Fitting a nanobody to the helices and loops of a phage protein

The chemical problem at this site was how to hold a surface that mixed hydrophobic helix side chains, scattered charges and loops with exposed backbone. The target was a phage protein, possibly a single domain of it, and the binder was a nanobody. All structures and binding changes were computed predictions, with nothing measured at the bench.

The target sequence was: MFDMLKKLKEYLLKNATINERCKGRIRAYHYDETADTSGPYILITPIIAPQPQTYASDKNLTTEYIYQIDVRSPKYEETKLIQEEIRKTMWDIGFYQQDGIDQYDPEIKIYLDARRYRGNPYTVDELIQI

The starting nanobody, numbered sequentially along its chain, was: QLQLQESGPGLVKPSETLSLTCTVSGGSITEGRSLWGWIRQPPGKGLEWIGHIDLIGITYYNPSLENRVTISVDTSKNQFSLKLSSVTAADTAVYYCARKQYDDSNRITLSVRGQGTLVTVSS

This is the structural model for those sequences.
């Protein structure tokens, strides 16, 4: 679990736009208020998804994971630019966008684009089929 | 057209480590929506999944083998590898490297398999 988050952050940074705009400003679980907010920043939160189960007459489906990825910036369009590149990168590793939320925090003057990405990185049943 | 080729010793002594390399040609090992892995077929038996590694480097191993298996990638050489430690005669098999891909429904299917290489575990 922890190693997967570190590897996910490293993989996101291979995207040129994400790297250029957010290098040094990608964190997991918590973005401390003392951390660098001098540019756009990203927070990754793993969400424990309920495992779909099919009882008795069917096989269990594989475990699905949901990551919520928040992009914050004082510029609305920048949140969209960065999150679109995140979506493309997540798609390449088997995660698809579900829902999302746009918000503006007037107290700190920051736009938020938050999206949830669902995928099956541990698709054992499909992996064992030959 | 993407192709996979297994290489490595055909004979391994019991208790030693089996080591194979798969070379990817006609495409990149960093191609999106791909997982790289190994399967084997012991003599007279069906195919057995060994494991896969995804693009972010997470490994998925057959639980019966997971304590002895390591799969790794060398992107600079466009290769991935298998190490299986502490082998016995039961590990004698034809070993295949393989690519699986996510389809449009986000299901994983086998898309390419190598020609296979026989590895015999014998004194």

The binder's CDR1 met target Trp91 and Asp92, its CDR2 covered a hydrophobic patch around target Tyr11 and Ile93, and its CDR3 and framework lay against the target's C-terminal loop. Each variant was compared with its parent sequence, the best design up to that point.

We began with p.Arg33Val/p.His52Ser, and the predicted verdict was a large loss. Binder Arg33 had rested against target Trp91 and Asp92, hydrogen bonding to the backbone of each, while binder His52 had grazed target Leu127. The variant could not be placed reliably. Valine lacks arginine's reach and side-chain donors, which offered one possible explanation.

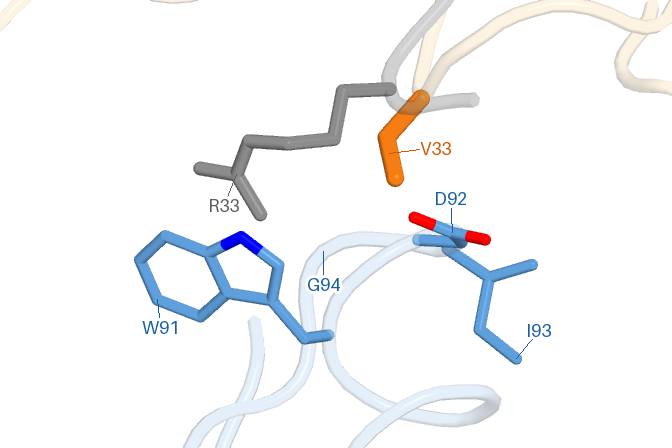
The p.Arg33Val mutation is overlaid on the parent pose near target Trp91 and Asp92, with the old side chain gray, the new one orange and target residues blue. Only one of the repeated predictions is pictured each time, with dashes for its possible hydrogen bonds; a bond that most other predictions lack is treated as absent in the text.

Swapping in p.Arg33Ile/p.Leu55Ile/p.Lys100Gln gave a much weaker predicted binder. In the parent, binder Leu55 had nestled against target Tyr11 and Ile93, and binder Lys100 had hydrogen bonded to the backbone of target Leu127 and Gln129. No dependable pose emerged, and with Arg33 also replaced, any of the three CDRs could have been responsible.

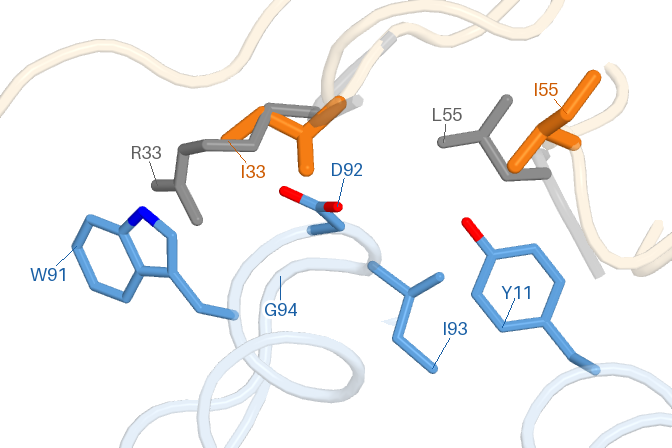
The p.Arg33Ile/p.Leu55Ile mutations are overlaid on the parent pose near target Tyr11, Trp91 and Ile93.

With p.Gly32Ile/p.Tyr60Phe/p.Asn106Phe, the nanobody ranked far below the parent sequence in predicted binding. Binder Gly32 had skimmed target Asp92, Tyr60 had covered target Pro121, Tyr122 and Leu127, and Asn106 had hydrogen bonded to the backbone of target Gly94. The new arrangement was uncertain, but phenylalanine could not have supplied that side-chain bond.

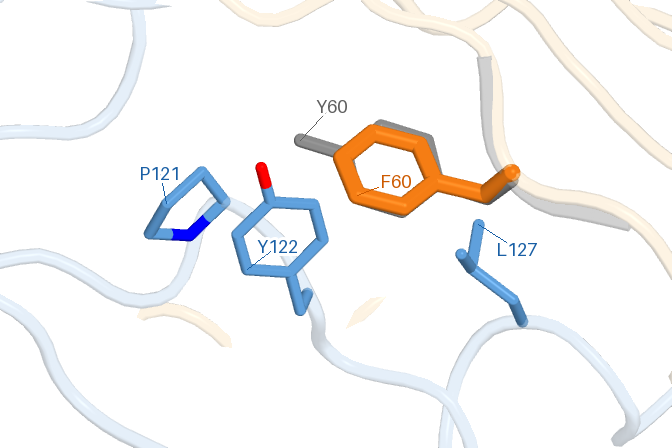
The p.Tyr60Phe mutation is overlaid on the parent pose near target Pro121, Tyr122 and Leu127.

Carrying p.Ile58Pro/p.Asp104Ser/p.Asn106Ile, the nanobody was expected to bind far worse. Binder Ile58 had lain against target Met4 and Lys7, whereas Asp104 had no steady partner. The variant found no convincing position. Proline may have distorted CDR2, and the amide that had reached target Gly94 was again missing.

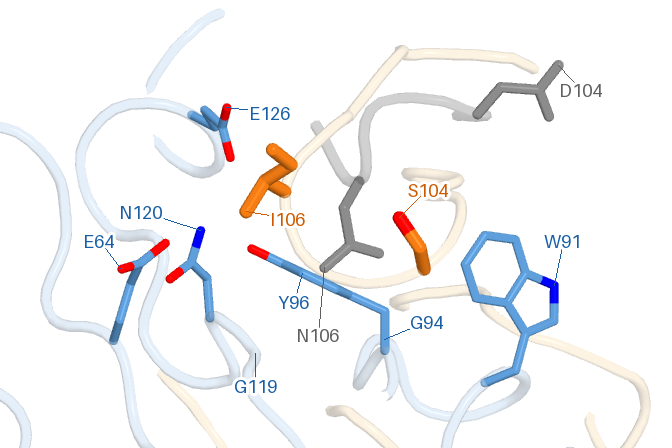
The p.Asp104Ser/p.Asn106Ile mutations are overlaid on the parent pose near target Gly94, Tyr96 and Asn120.

For p.Tyr60His/p.Lys100Leu/p.Ser105Asp, the computed verdict was neutral, and the parent sequence stayed. Binder His60 only brushed target Pro121, Leu100 gave up lysine's hydrogen bonds and just grazed target Leu127, and position 105 still had no steady contact. Binder Leu47 also left target Ile130. The contacts did not explain this tolerance, which suggested that neither Tyr60 nor Lys100 was indispensable.

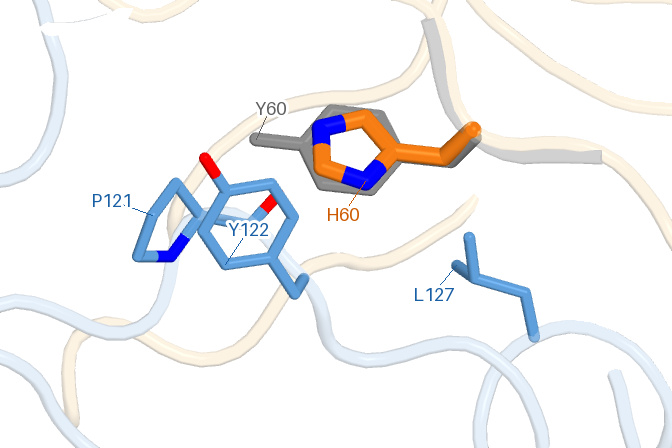
The p.Tyr60His mutation is shown with target Pro121, Tyr122 and Leu127.

Introducing p.Tyr60Ala/p.Tyr102Arg/p.Arg107Trp left a weaker predicted binder. It removed the ring against target Pro121, Tyr122 and Leu127, the ring against target Gly94, and the salt bridge from binder Arg107 to target Glu126. Losing that much aromatic surface may have been costly, although the new pose was too uncertain to interpret.

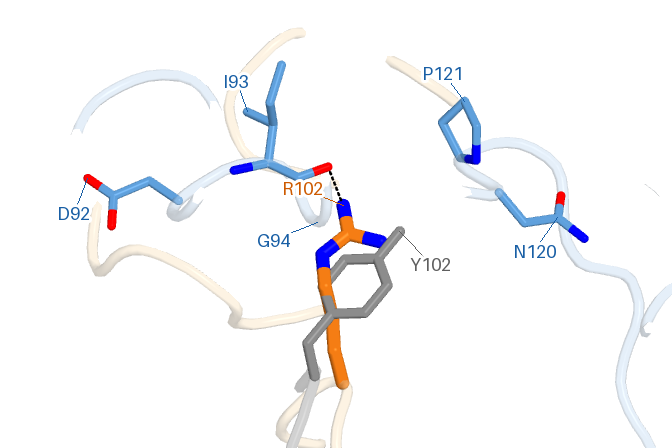
The p.Tyr102Arg mutation is shown with target Ile93, Gly94 and Asn120.

With p.Arg33Asn/p.Leu55Phe/p.Ile108Tyr, modelled binding fell far below that of the parent sequence. No trustworthy pose remained. Asparagine was polar but perhaps too short to stand in for arginine at target Trp91. The new rings may also have crowded sites where binder Leu55 had met target Tyr11 and Ile93, and binder Ile108 had met target Leu127.

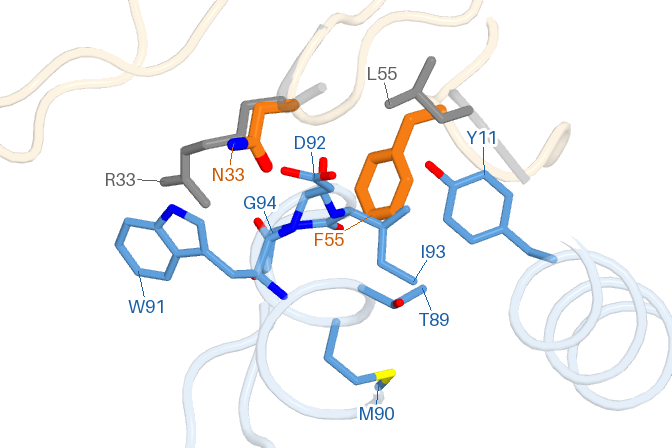
The p.Arg33Asn/p.Leu55Phe mutations are overlaid on the parent pose near target Tyr11, Trp91 and Ile93.

Bearing p.Gly32His/p.Arg33Trp, the nanobody was predicted to bind much worse. Both mutations put rings into CDR1, where it had faced target Trp91 and Asp92, and the complex could no longer be modelled with confidence. Altering this loop alone was therefore enough, perhaps because rigid bulk could not replace a flexible, charged arginine.

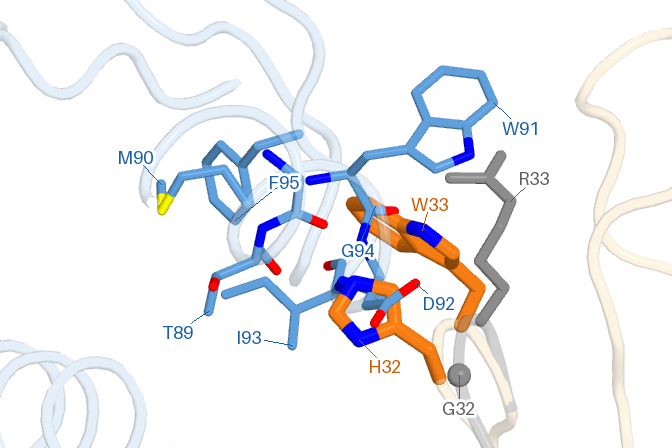
The p.Gly32His/p.Arg33Trp mutations are overlaid on the parent pose near target Trp91, Asp92 and Ile93.

For p.Ile56Trp/p.Gly57Tyr/p.Asp104Met, the prediction was a large loss. Binder Ile56 had fitted against target Met4, Tyr11 and Ile93, Gly57 had lightly touched target Lys7, and Asp104 had made no lasting contact. The variant's placement was unresolved, but two adjacent aromatics may have been too much for this helix face.

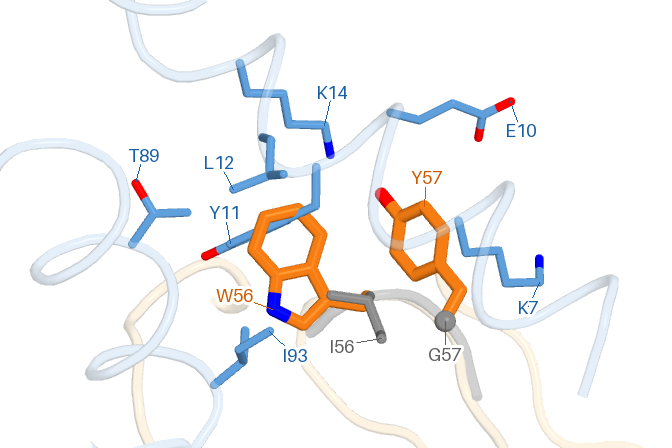
The p.Ile56Trp/p.Gly57Tyr mutations are overlaid on the parent pose near target Lys7, Tyr11, Lys14 and Ile93.

Swapping in p.Ile56Leu/p.Gly57Glu gave a stronger predicted binder, which became the parent sequence. Binder Leu56 kept the contacts with target Met4, Tyr11 and Ile93 and added Lys7, while binder Glu57 just reached target Lys7 and Lys14. Leucine branches farther from the backbone and may have fitted better, and glutamate plausibly complemented the lysines. Neither mutation was tested alone.

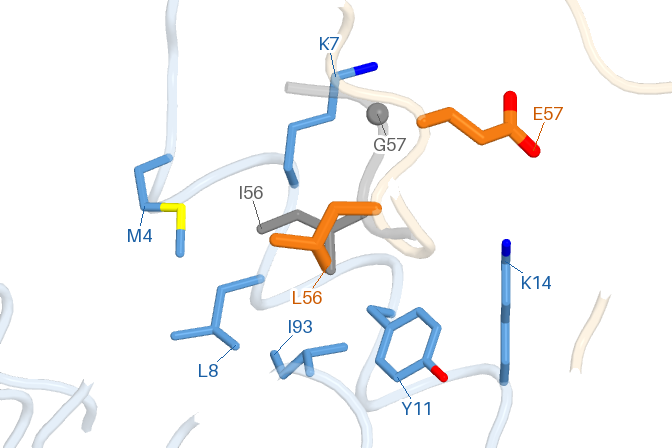
The p.Ile56Leu/p.Gly57Glu mutations are shown with target Met4, Lys7, Tyr11, Lys14 and Ile93.

With p.Asp104Glu/p.Thr109Val/p.Ser111Asp, the nanobody ranked above its parent in predicted binding, and all three mutations were carried forward. None of these CDR3 positions touched the target steadily before or after. Elsewhere, binder Pro63 gained contact with target Val124, and binder Lys100 and Ile108 settled against target Leu127. The benefit may have come indirectly, through the loop's shape.

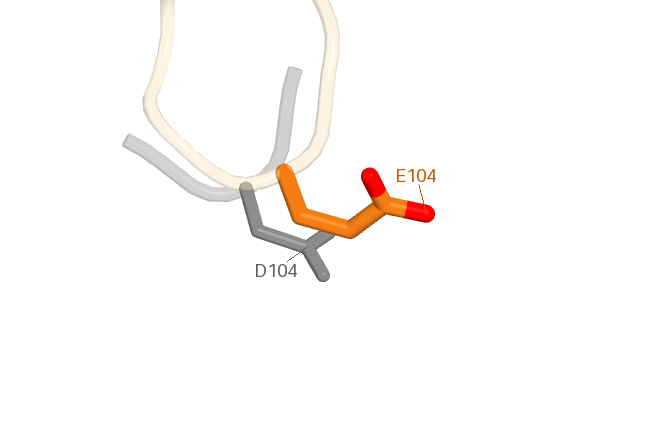
The p.Asp104Glu mutation is shown with no target residue near enough to draw.

Carrying p.Ile58Pro/p.Tyr60Gly/p.Tyr102Phe, the nanobody was expected to bind far worse. In this parent, binder Ile58 had contacted target Phe2 and Lys7, and Tyr60 had covered target Tyr122 and Leu127. Binder Tyr102 had lain against target Ile93, Gly94 and Tyr122, hydrogen bonding to the last. No reliable pose survived, possibly because proline and glycine unsettled CDR2, or because phenylalanine lacked the hydroxyl.

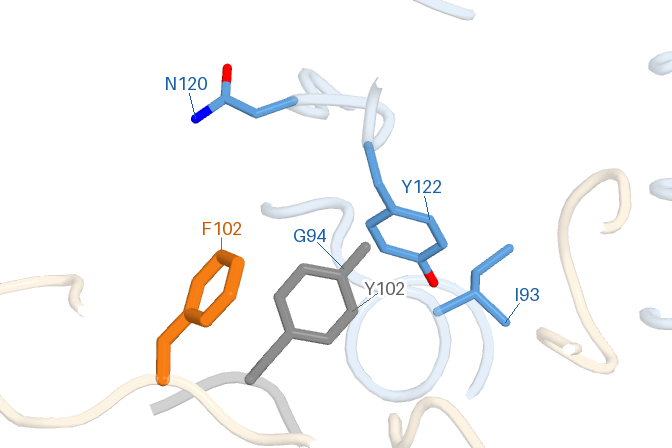
The p.Tyr102Phe mutation is overlaid on the parent pose near target Ile93, Gly94 and Tyr122.

For p.Gly32Pro/p.Lys100Phe/p.Gln101Ala, the computed verdict was a gain, and this variant became the parent sequence. Binder Pro32 pressed against target Asp92, which glycine had only skimmed. Binder Phe100 traded lysine's hydrogen bonds for hydrophobic contact with target Val124, while position 101 remained without a steady partner. The pose shifted, bringing binder Trp49 onto target Tyr122 and binder Tyr60 onto target Pro121, whose backbone now bonded to binder His52. Binder Leu35, Ile39 and Trp49 released target Tyr122, Ile130 and Ile128, respectively. The gain may have reflected this whole rearrangement.

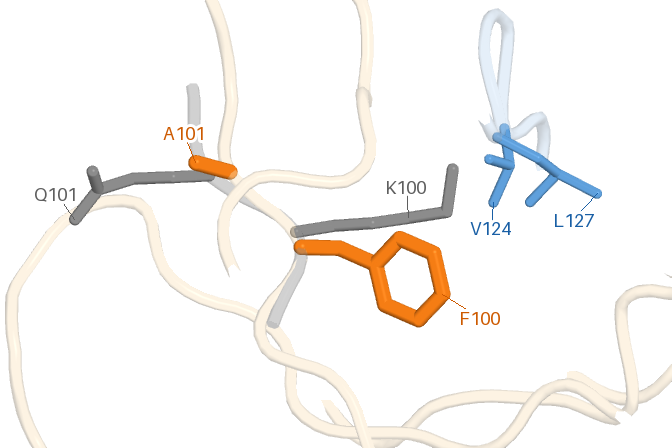
The p.Lys100Phe/p.Gln101Ala mutations are shown near target Val124 and Leu127, with the old binder overlaid on the new pose.

Introducing p.Asp54Gly/p.Tyr60Arg/p.Tyr102Arg left a much weaker predicted binder. Binder position 54 lost its faint contact with target Pro121, and Arg60 held only target Tyr122. Binder Arg102 kept target Gly94 and bonded to the backbone of target Asn120, but left Ile93. As the pose moved, binder Ile39 regained target Ile130, while binder Trp49, His52 and Leu55 lost their hold on target Tyr122, Pro121 and Tyr11, respectively. The new contacts apparently could not repay those losses.

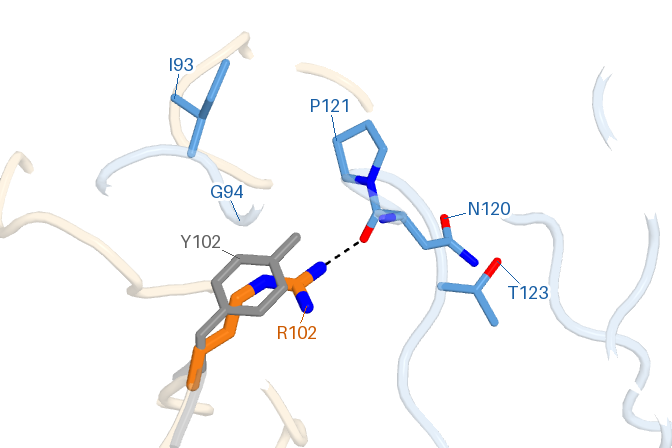
The p.Tyr102Arg mutation is shown with target Ile93, Gly94, Asn120 and Pro121.

With p.Glu57Leu/p.Asn106Gly, modelled binding ranked far below that of the parent sequence. Binder Leu57 bonded through its backbone to target Lys7 but offered no complementary charge. Binder Gly106 made a backbone bond to target Tyr96, replacing asparagine's packing there and its bond to target Gly94. The shifted pose added hydrogen bonds to target Ile93 and Tyr96, but broke those from binder His52 and Tyr61 to target Pro121 and Tyr122. Keeping that loop engaged may have mattered more than adding bonds.

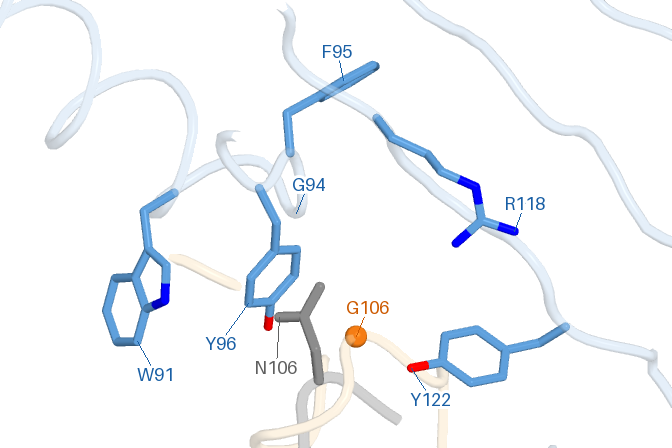
The p.Asn106Gly mutation is shown with target Gly94, Tyr96 and Tyr122.

The best design overall carried p.Gly32Pro/p.Ile56Leu/p.Gly57Glu/p.Lys100Phe/p.Gln101Ala/p.Asp104Glu/p.Thr109Val/p.Ser111Asp. It was predicted to bind far better than the start, with a confidently modelled interface.

Its sequence was: QLQLQESGPGLVKPSETLSLTCTVSGGSITEPRSLWGWIRQPPGKGLEWIGHIDLLEITYYNPSLENRVTISVDTSKNQFSLKLSSVTAADTAVYYCARFAYDESNRIVLDVRGQGTLVTVSS

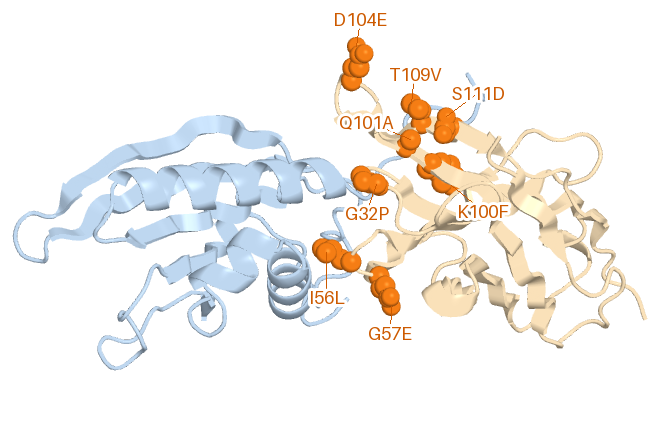
The whole final complex is shown with the target pale blue, the binder pale orange and the side chains that differ from the start as orange spheres.

So what did this target want? Since mutations always came in groups, each preference remained an inference. The predictions favored keeping binder Arg33 against target Trp91 and Asp92, and the amide of binder Asn106 at target Gly94, as every variant replacing either fared far worse. On the target's N-terminal helix, they favored aliphatic side chains at binder positions 55, 56 and 58, with glutamate at 57 near target Lys7. They also favored binder Tyr102 over target Ile93 and Gly94, and the combination containing binder Pro32 and Phe100. In that arrangement, aromatic residues at binder positions 49, 60 and 100 covered the target's C-terminal loop, while binder Ile108 and Leu110 paired backbone to backbone with target Asp125 and Glu126. The predictions disfavored combinations that put large rings at binder positions 55 to 57, proline at 58, alanine or glycine at 60, or arginine at 60 or 102.